Nanobody variants against a HIT domain-containing protein

The target is a HIT domain-containing protein from the Terrabacteria group: MDNCIFCKIISGDIPSSVLYEDEAFKVIMDISPAAKGHAIIIPKKHFANLFELEDDFANKLLIVAKKVAKAMKKELECDGINLLQNNGEAAGQSVFHIHFHLIPRYHDDKVKITWTPGQYKDGEAKELADKIARHIS

The starting nanobody, numbered sequentially along its chain, is: QVQLQESGGGLVQAGGSLRLSCAASGFTYDELFMGWYRQAPGKEREFVAWISKNGYIMYADSVKGRFTISRDNAKNTVYLQMNSLKPEDTAVYYCARYELYRGELSDYWGQGTQVTVSS

The two are predicted to dock like this:
Amino acid sequence: MDNCIFCKIISGDIPSSVLYEDEAFKVIMDISPAAKGHAIIIPKKHFANLFELEDDFANKLLIVAKKVAKAMKKELECDGINLLQNNGEAAGQSVFHIHFHLIPRYHDDKVKITWTPGQYKDGEAKELADKIARHIS
Amino acid sequence: QVQLQESGGGLVQAGGSLRLSCAASGFTYDELFMGWYRQAPGKEREFVAWISKNGYIMYADSVKGRFTISRDNAKNTVYLQMNSLKPEDTAVYYCARYELYRGELSDYWGQGTQVTVSS
């Protein structure tokens, strides 16, 4: 798509630092990294988000993420790795071509992926779970 | 609307140097990067170099070590220092700027500046 930076990166119109590529995915370095080594897994077909992602790409994604995460752990000796994928502006998605962040983490680093725990009233969690489950097809 | 103005092209002997400039005006959105593409007669436009707002840089293999891209954010200007020029570097050099607005990419291009390298 002409207005999608990741489509242009996949086509080669916009060059990138590629660390892994197969028939379905391209993995590149983020140019505005949360931490040095921050990588992005990008499907070679345009899907806006998780809701649009086709099952055959979804089935292959974690295999690629695992391969890349193992290599990151070995090279960087990081203390942890986030696998993060955002759907919608409210969740922090800024490019509407689905992509999966691999972010190396270190004890006491400055990366901020946190939340304040909330609470449920008695029975509320089960009630909500049942309501959500009714929509799973 | 973003407008891009290139300058610094010209005729130079092989082994010489030129410095291209690209000034951006009128921008209002998040810049991803600015850079340079070139097109020689009868060939397709090819990537030369780009620099992101944060200073991340990429070069085409054919120019690595000879060309240096830099930026002055206060002037919204990107520079391409071209050293050790070869006849194969002869092309029209286009400045490009990529912006992201509400998840959509916009690309802007200058009119181009001619670089001719004589043997």

Every structure and outcome here is computed rather than measured, with each effect judged by comparing predicted interfaces.

What happens if the starting nanobody, our first incumbent, takes Tyr56Asp in its CDR2 loop and Leu105Gln in CDR3? The variant ranks far lower. In the incumbent, Tyr56 hydrogen-bonds to the target's Ser17 and rests against its Ile31. Leu105 nestles among target residues Asn3, Cys4, Ile5 and Lys8, and its backbone hydrogen-bonds to that of Asn3. The variant cannot be placed reliably on the target, so its contacts are unknown. Polar side chains probably make poor substitutes for this packing, but either mutation could be responsible.

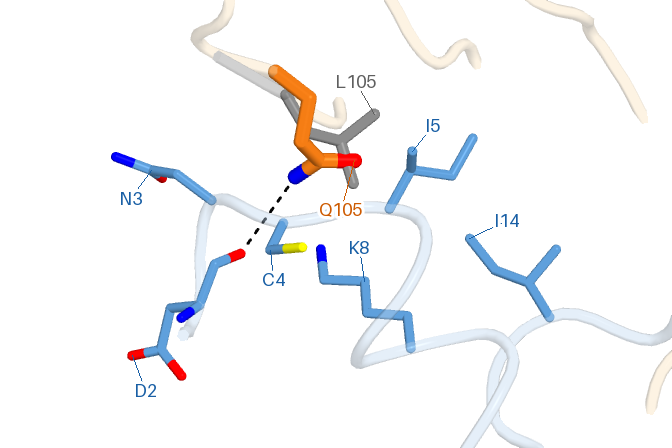
Leu105Gln is shown with the old side chain in gray, the new one in orange and target residues, including Asn3, Cys4, Ile5 and Lys8, in blue. Throughout, dashed lines are the polar contacts of just the one model drawn; only those that persist from model to model count as bonds in the text.

How do the same positions respond to Tyr56Leu and Leu105Tyr? This pair is predicted to bind far worse, and the starting design remains the incumbent. Again no dependable arrangement of the complex emerges. Leucine at 56 has no hydroxyl to offer the target's Ser17, while a long, rigid tyrosine at 105 may fit poorly around the target's Cys4 and Ile5. Their effects cannot be separated, but keeping both side chains bulky seems not to be enough.

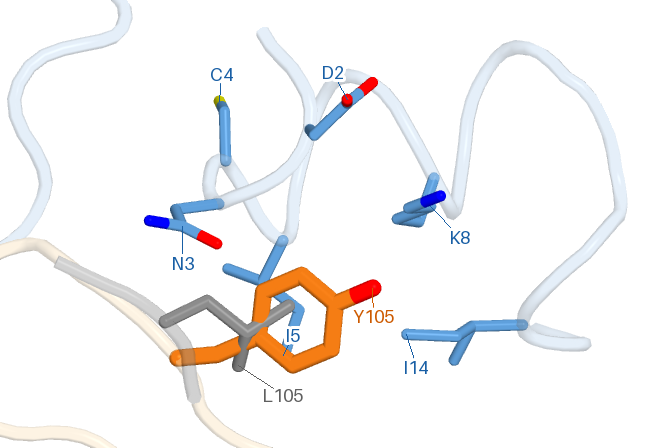
Leu105Tyr is shown among target residues including Asn3, Cys4, Ile5 and Lys8.

What about Trp50Ile in CDR2 together with Leu100Met in CDR3? The combination is predicted to be advantageous, and both mutations pass into the new incumbent. Trp50 lies against the target's Pro15 and Ile31 and hydrogen-bonds to the Pro15 backbone, whereas isoleucine keeps only the packing against Pro15. At position 100, leucine touches the target's Val95, but the more flexible methionine meets its Ile5 instead. The gain could come from an easier fit at 50, the new partner at 100, or both. In any case, a design can give up a hydrogen bond and still rank higher.

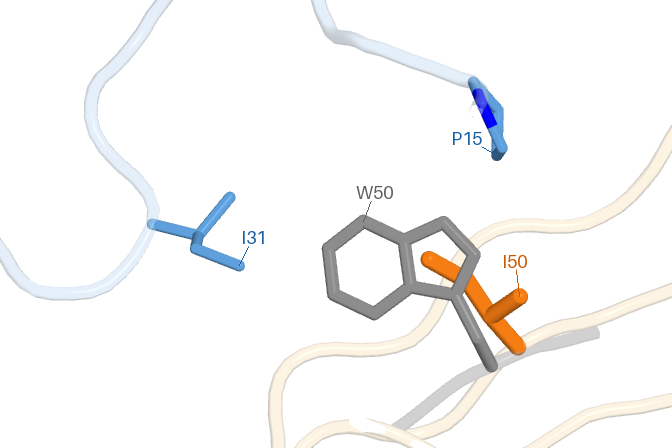
Trp50Ile is shown beside the target's Pro15 and Ile31.

Where does Leu32Met, in CDR1, leave the design? It ranks about the same, so the incumbent keeps Leu32. That leucine only grazes the target's Ile5. Methionine makes fuller contact with it, but the nanobody's Met100 loses its own contact with the same residue. One hydrophobic contact appears to replace another, which would explain the lack of a net gain.

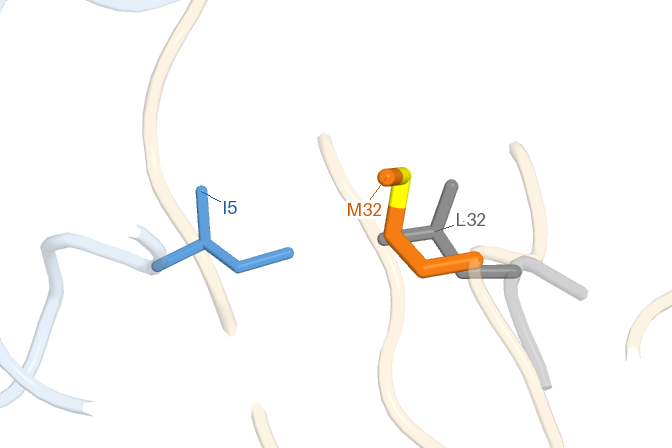
Leu32Met is shown beside the target's Ile5.

What would you expect from Tyr98Thr in CDR3? By the model, this variant is much less likely to bind, and it is set aside. Tyr98 leans against the target's Ile14, a hydrophobic loop residue well suited to the face of an aromatic ring. With threonine, the nanobody has no trustworthy placement. A reasonable inference is that the short, branched side chain cannot cover Ile14 as tyrosine does.

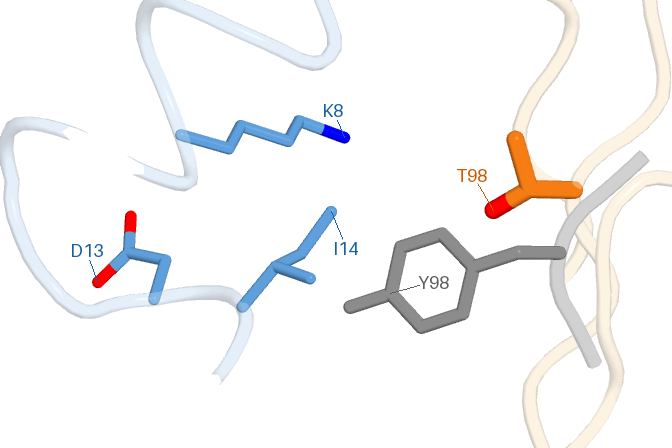
Tyr98Thr is shown with the target's Lys8, Asp13 and Ile14.

And if the mutation is Tyr98Gly? It is predicted to be severely damaging, so Tyr98 stays. Glycine leaves no side chain to meet the target's Ile14 and may also loosen CDR3, though the modelled complex is too uncertain to show this. Taken together, threonine and glycine suggest that the position needs bulk. They do not tell us whether that bulk must be aromatic.

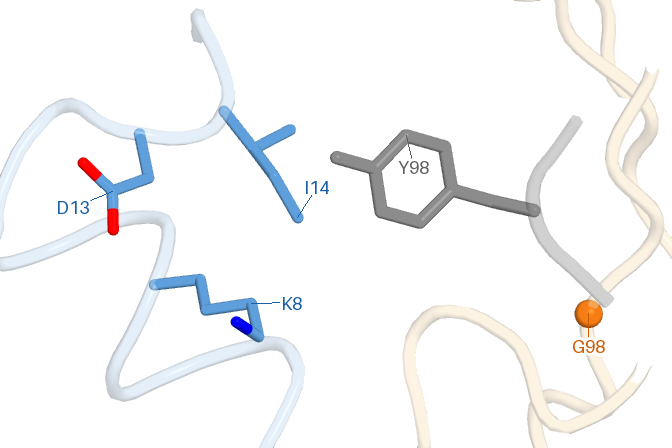
Tyr98Gly is shown with the target's Lys8, Asp13 and Ile14.

How does the design fare with Ile50Trp, which restores the starting residue, plus Glu104Arg in CDR3? It ranks far lower, and neither mutation is kept. Tryptophan sits against the target's Pro15 as isoleucine does, without recovering its earlier hydrogen bond. Arg104 presses against the target's Asn3, which glutamate hardly reaches. Elsewhere, the nanobody's Met100 loses contact with the target's Ile5. The larger ring may disturb the fit across the interface, but this variant alone cannot distinguish that from an effect of reversing the charge at 104.

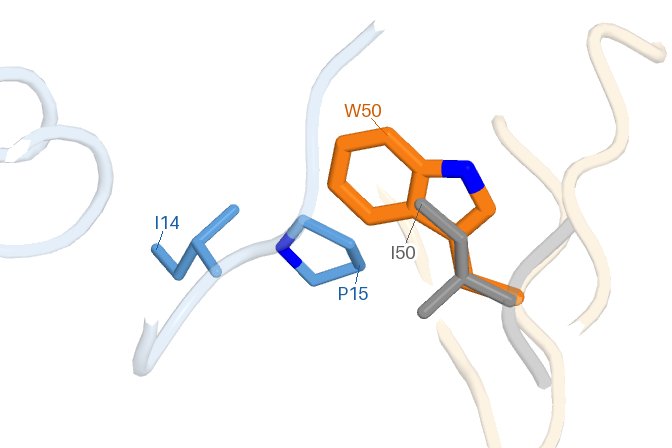
Ile50Trp is shown beside the target's Ile14 and Pro15.

What does Glu31Pro do in the nanobody's CDR1? The variant is predicted to bind better and becomes the incumbent. Neither glutamate nor proline makes a consistent contact with the target, so the contacts do not explain the result. Proline restricts the backbone and might hold the loop in a useful shape, or removing a negative charge might help, but both ideas are conjecture.

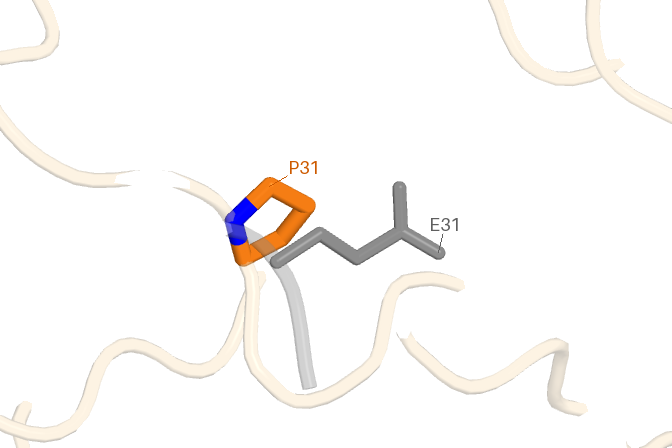
Glu31Pro is shown on the nanobody, with no target residue close enough to be drawn.

How about Phe33Ser, a little farther along that loop? This mutation is predicted to be highly damaging and is dropped. In the incumbent, Phe33 rests against the target's Ile31. Serine finds no lasting partner on the target, and the nanobody shifts its position. The small polar side chain seems to remove a hydrophobic support that helps set how the two proteins meet.

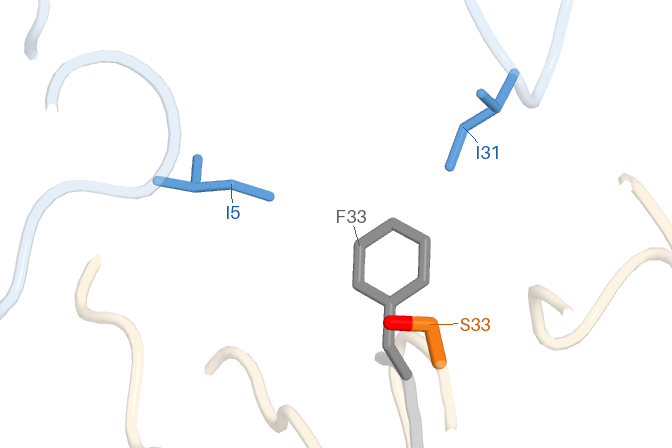
Phe33Ser is shown with the target's Ile5 and Ile31.

What if Phe33Glu is combined with Ser52Phe in CDR2? The model makes this variant far less likely to bind, leaving the incumbent in place. Glutamate loses the contact that Phe33 makes with the target's Ile31 and forms no steady replacement. Ser52 only brushes that same Ile31, and phenylalanine in its place only brushes the target's Ile14. Once more the nanobody sits differently. The result fits a need for a nonpolar residue at 33, which a ring added at 52 does not appear to meet, although Ser52Phe may do harm of its own.

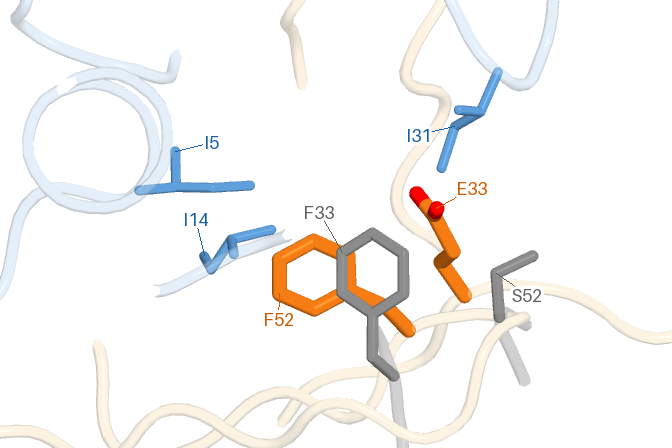
Ser52Phe and Phe33Glu are shown with the target's Ile5, Ile14 and Ile31.

Where does Tyr56Arg rank? It ranks lower, and tyrosine is retained. Tyr56 lies against the target's Ile31, whereas arginine scarcely touches it. The nanobody's nearby Asn54 also loses its hydrogen bond to the backbone of that residue. A flexible, charged side chain probably covers isoleucine less well than a flat ring does, and the ring may help keep this stretch of CDR2 close to the target.

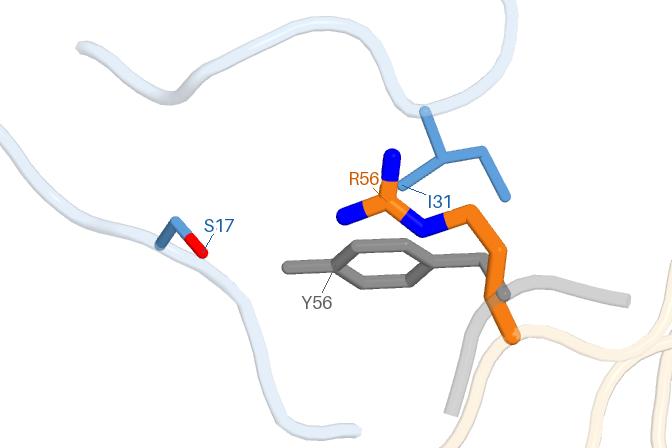
Tyr56Arg is shown beside the target's Ser17 and Ile31.

What follows from Asn54Gln, which lengthens a CDR2 side chain by one carbon? The mutation is predicted to be tolerated, with no clear gain, so Asn54 stays. Asparagine hydrogen-bonds to the target's Ser32 and to the backbone of its Ile31. Glutamine gives up those bonds and keeps only a glancing contact with Ser32. The contacts alone would suggest a penalty. Perhaps these bonds add little overall because the same groups can bond to water instead.

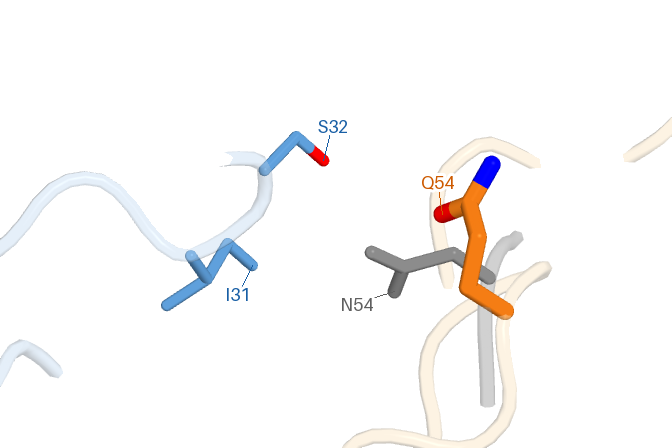
Asn54Gln is shown beside the target's Ile31 and Ser32.

Back in CDR1, what comes of Phe33Leu? This variant is more likely to bind, by the model, and takes over as the incumbent. Where phenylalanine meets the target's Ile31, leucine settles against its Ile14, the partner Phe33 has in the starting design. A smaller, branched hydrocarbon may simply fit this space better. Read alongside the serine and glutamate variants, the result suggests that position 33 needs hydrophobic character but does not need a ring.

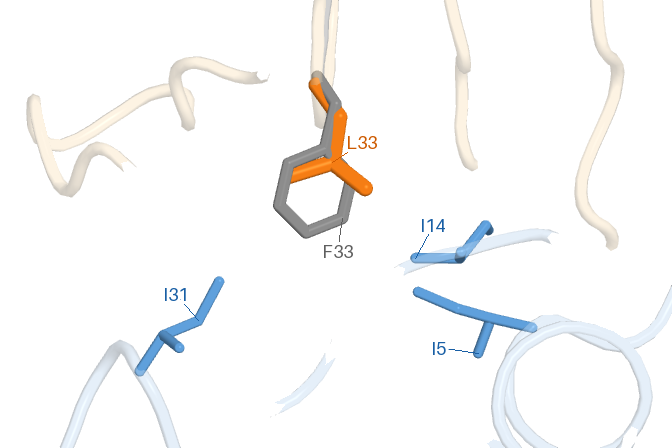
Phe33Leu is shown with the target's Ile5, Ile14 and Ile31.

What is the effect of Leu105Ala in CDR3? The variant is predicted to bind much worse, so the incumbent keeps its leucine. Alanine preserves the backbone hydrogen bond to the target's Asn3 and still touches Asn3 and Ile5, but it no longer reaches Cys4 or Lys8. New contacts appear elsewhere: the nanobody's Leu32 and Tyr98 close against the target's Ile5, and the nanobody's Asp107 forms a salt bridge with the target's Lys8. These apparently fail to compensate. Because this mutation comes alone, it offers more direct evidence than the earlier pairs that the leucine side chain matters, probably by filling the space beside these target residues.

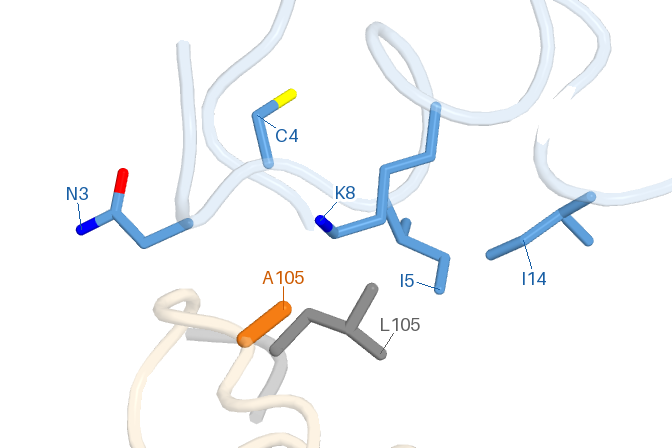
Leu105Ala is shown among the target's Asn3, Cys4, Ile5, Lys8 and Ile14.

And how does Glu104Arg behave by itself? It ranks about level with the incumbent and is not carried forward. Both glutamate and arginine merely skim the target's Asn3, so charge here seems to matter little. This points toward Ile50Trp as the likelier source of the damage when the two mutations come together, with the caution that the incumbent has since changed at positions 31 and 33.

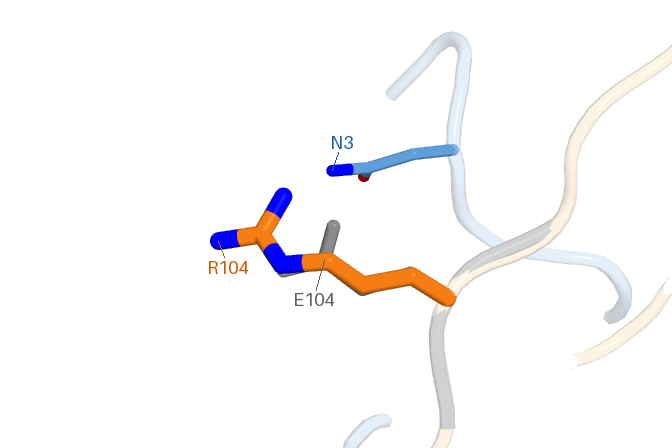
Glu104Arg is shown beside the target's Asn3.

The best design overall carries Glu31Pro, Phe33Leu, Trp50Ile and Leu100Met. It ranks far higher than the start, and its interface is predicted with confidence.

Its sequence is: QVQLQESGGGLVQAGGSLRLSCAASGFTYDPLLMGWYRQAPGKEREFVAIISKNGYIMYADSVKGRFTISRDNAKNTVYLQMNSLKPEDTAVYYCARYEMYRGELSDYWGQGTQVTVSS

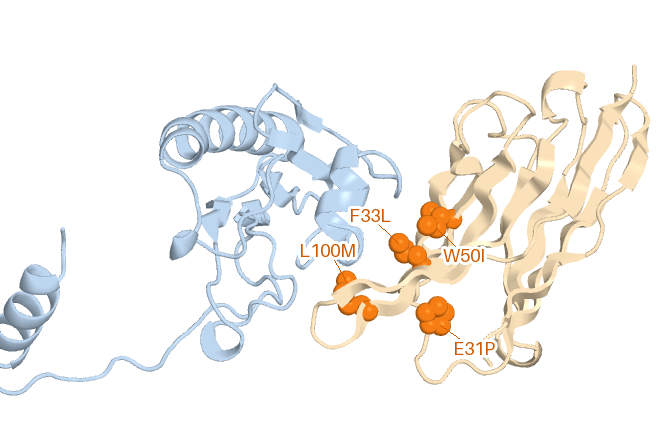
The whole final complex is shown with the target in pale blue, the nanobody in pale orange and the side chains introduced by Glu31Pro, Phe33Leu, Trp50Ile and Leu100Met as orange spheres.

What, then, does this target want from a binder? The predictions favor well-fitted hydrophobic side chains around its Ile5, Ile14, Pro15 and Ile31. In CDR3, that means leucine at 105 against the target's Asn3, Cys4, Ile5 and Lys8, and a large residue such as tyrosine at 98 against its Ile14. In CDR1, they favor leucine at 33, also on the target's Ile14, and proline at 31, which has no steady contact. In CDR2, they favor tyrosine at 56, which can both cover the target's Ile31 and hydrogen-bond to its Ser17. The nanobody's Ile50 and Met100, meeting the target's Pro15 and Ile5 respectively, are favored as a pair.

Other nanobody residues complete the modelled interface, though no variant tests them: Tyr37 hydrogen-bonds to the backbone of the target's Asp13, Phe47 rests on its Pro15, and Met58 spans its Pro15 and Ser16. Nanobody positions 32, 54 and 104 each accept the single substitution tried. The predictions argue against shrinking 98 or 105, placing a polar residue at 33 or arginine at 56, and, less certainly, returning tryptophan to 50. Across these variants, they favor keeping the hydrophobic packing intact over any particular hydrogen bond or salt bridge.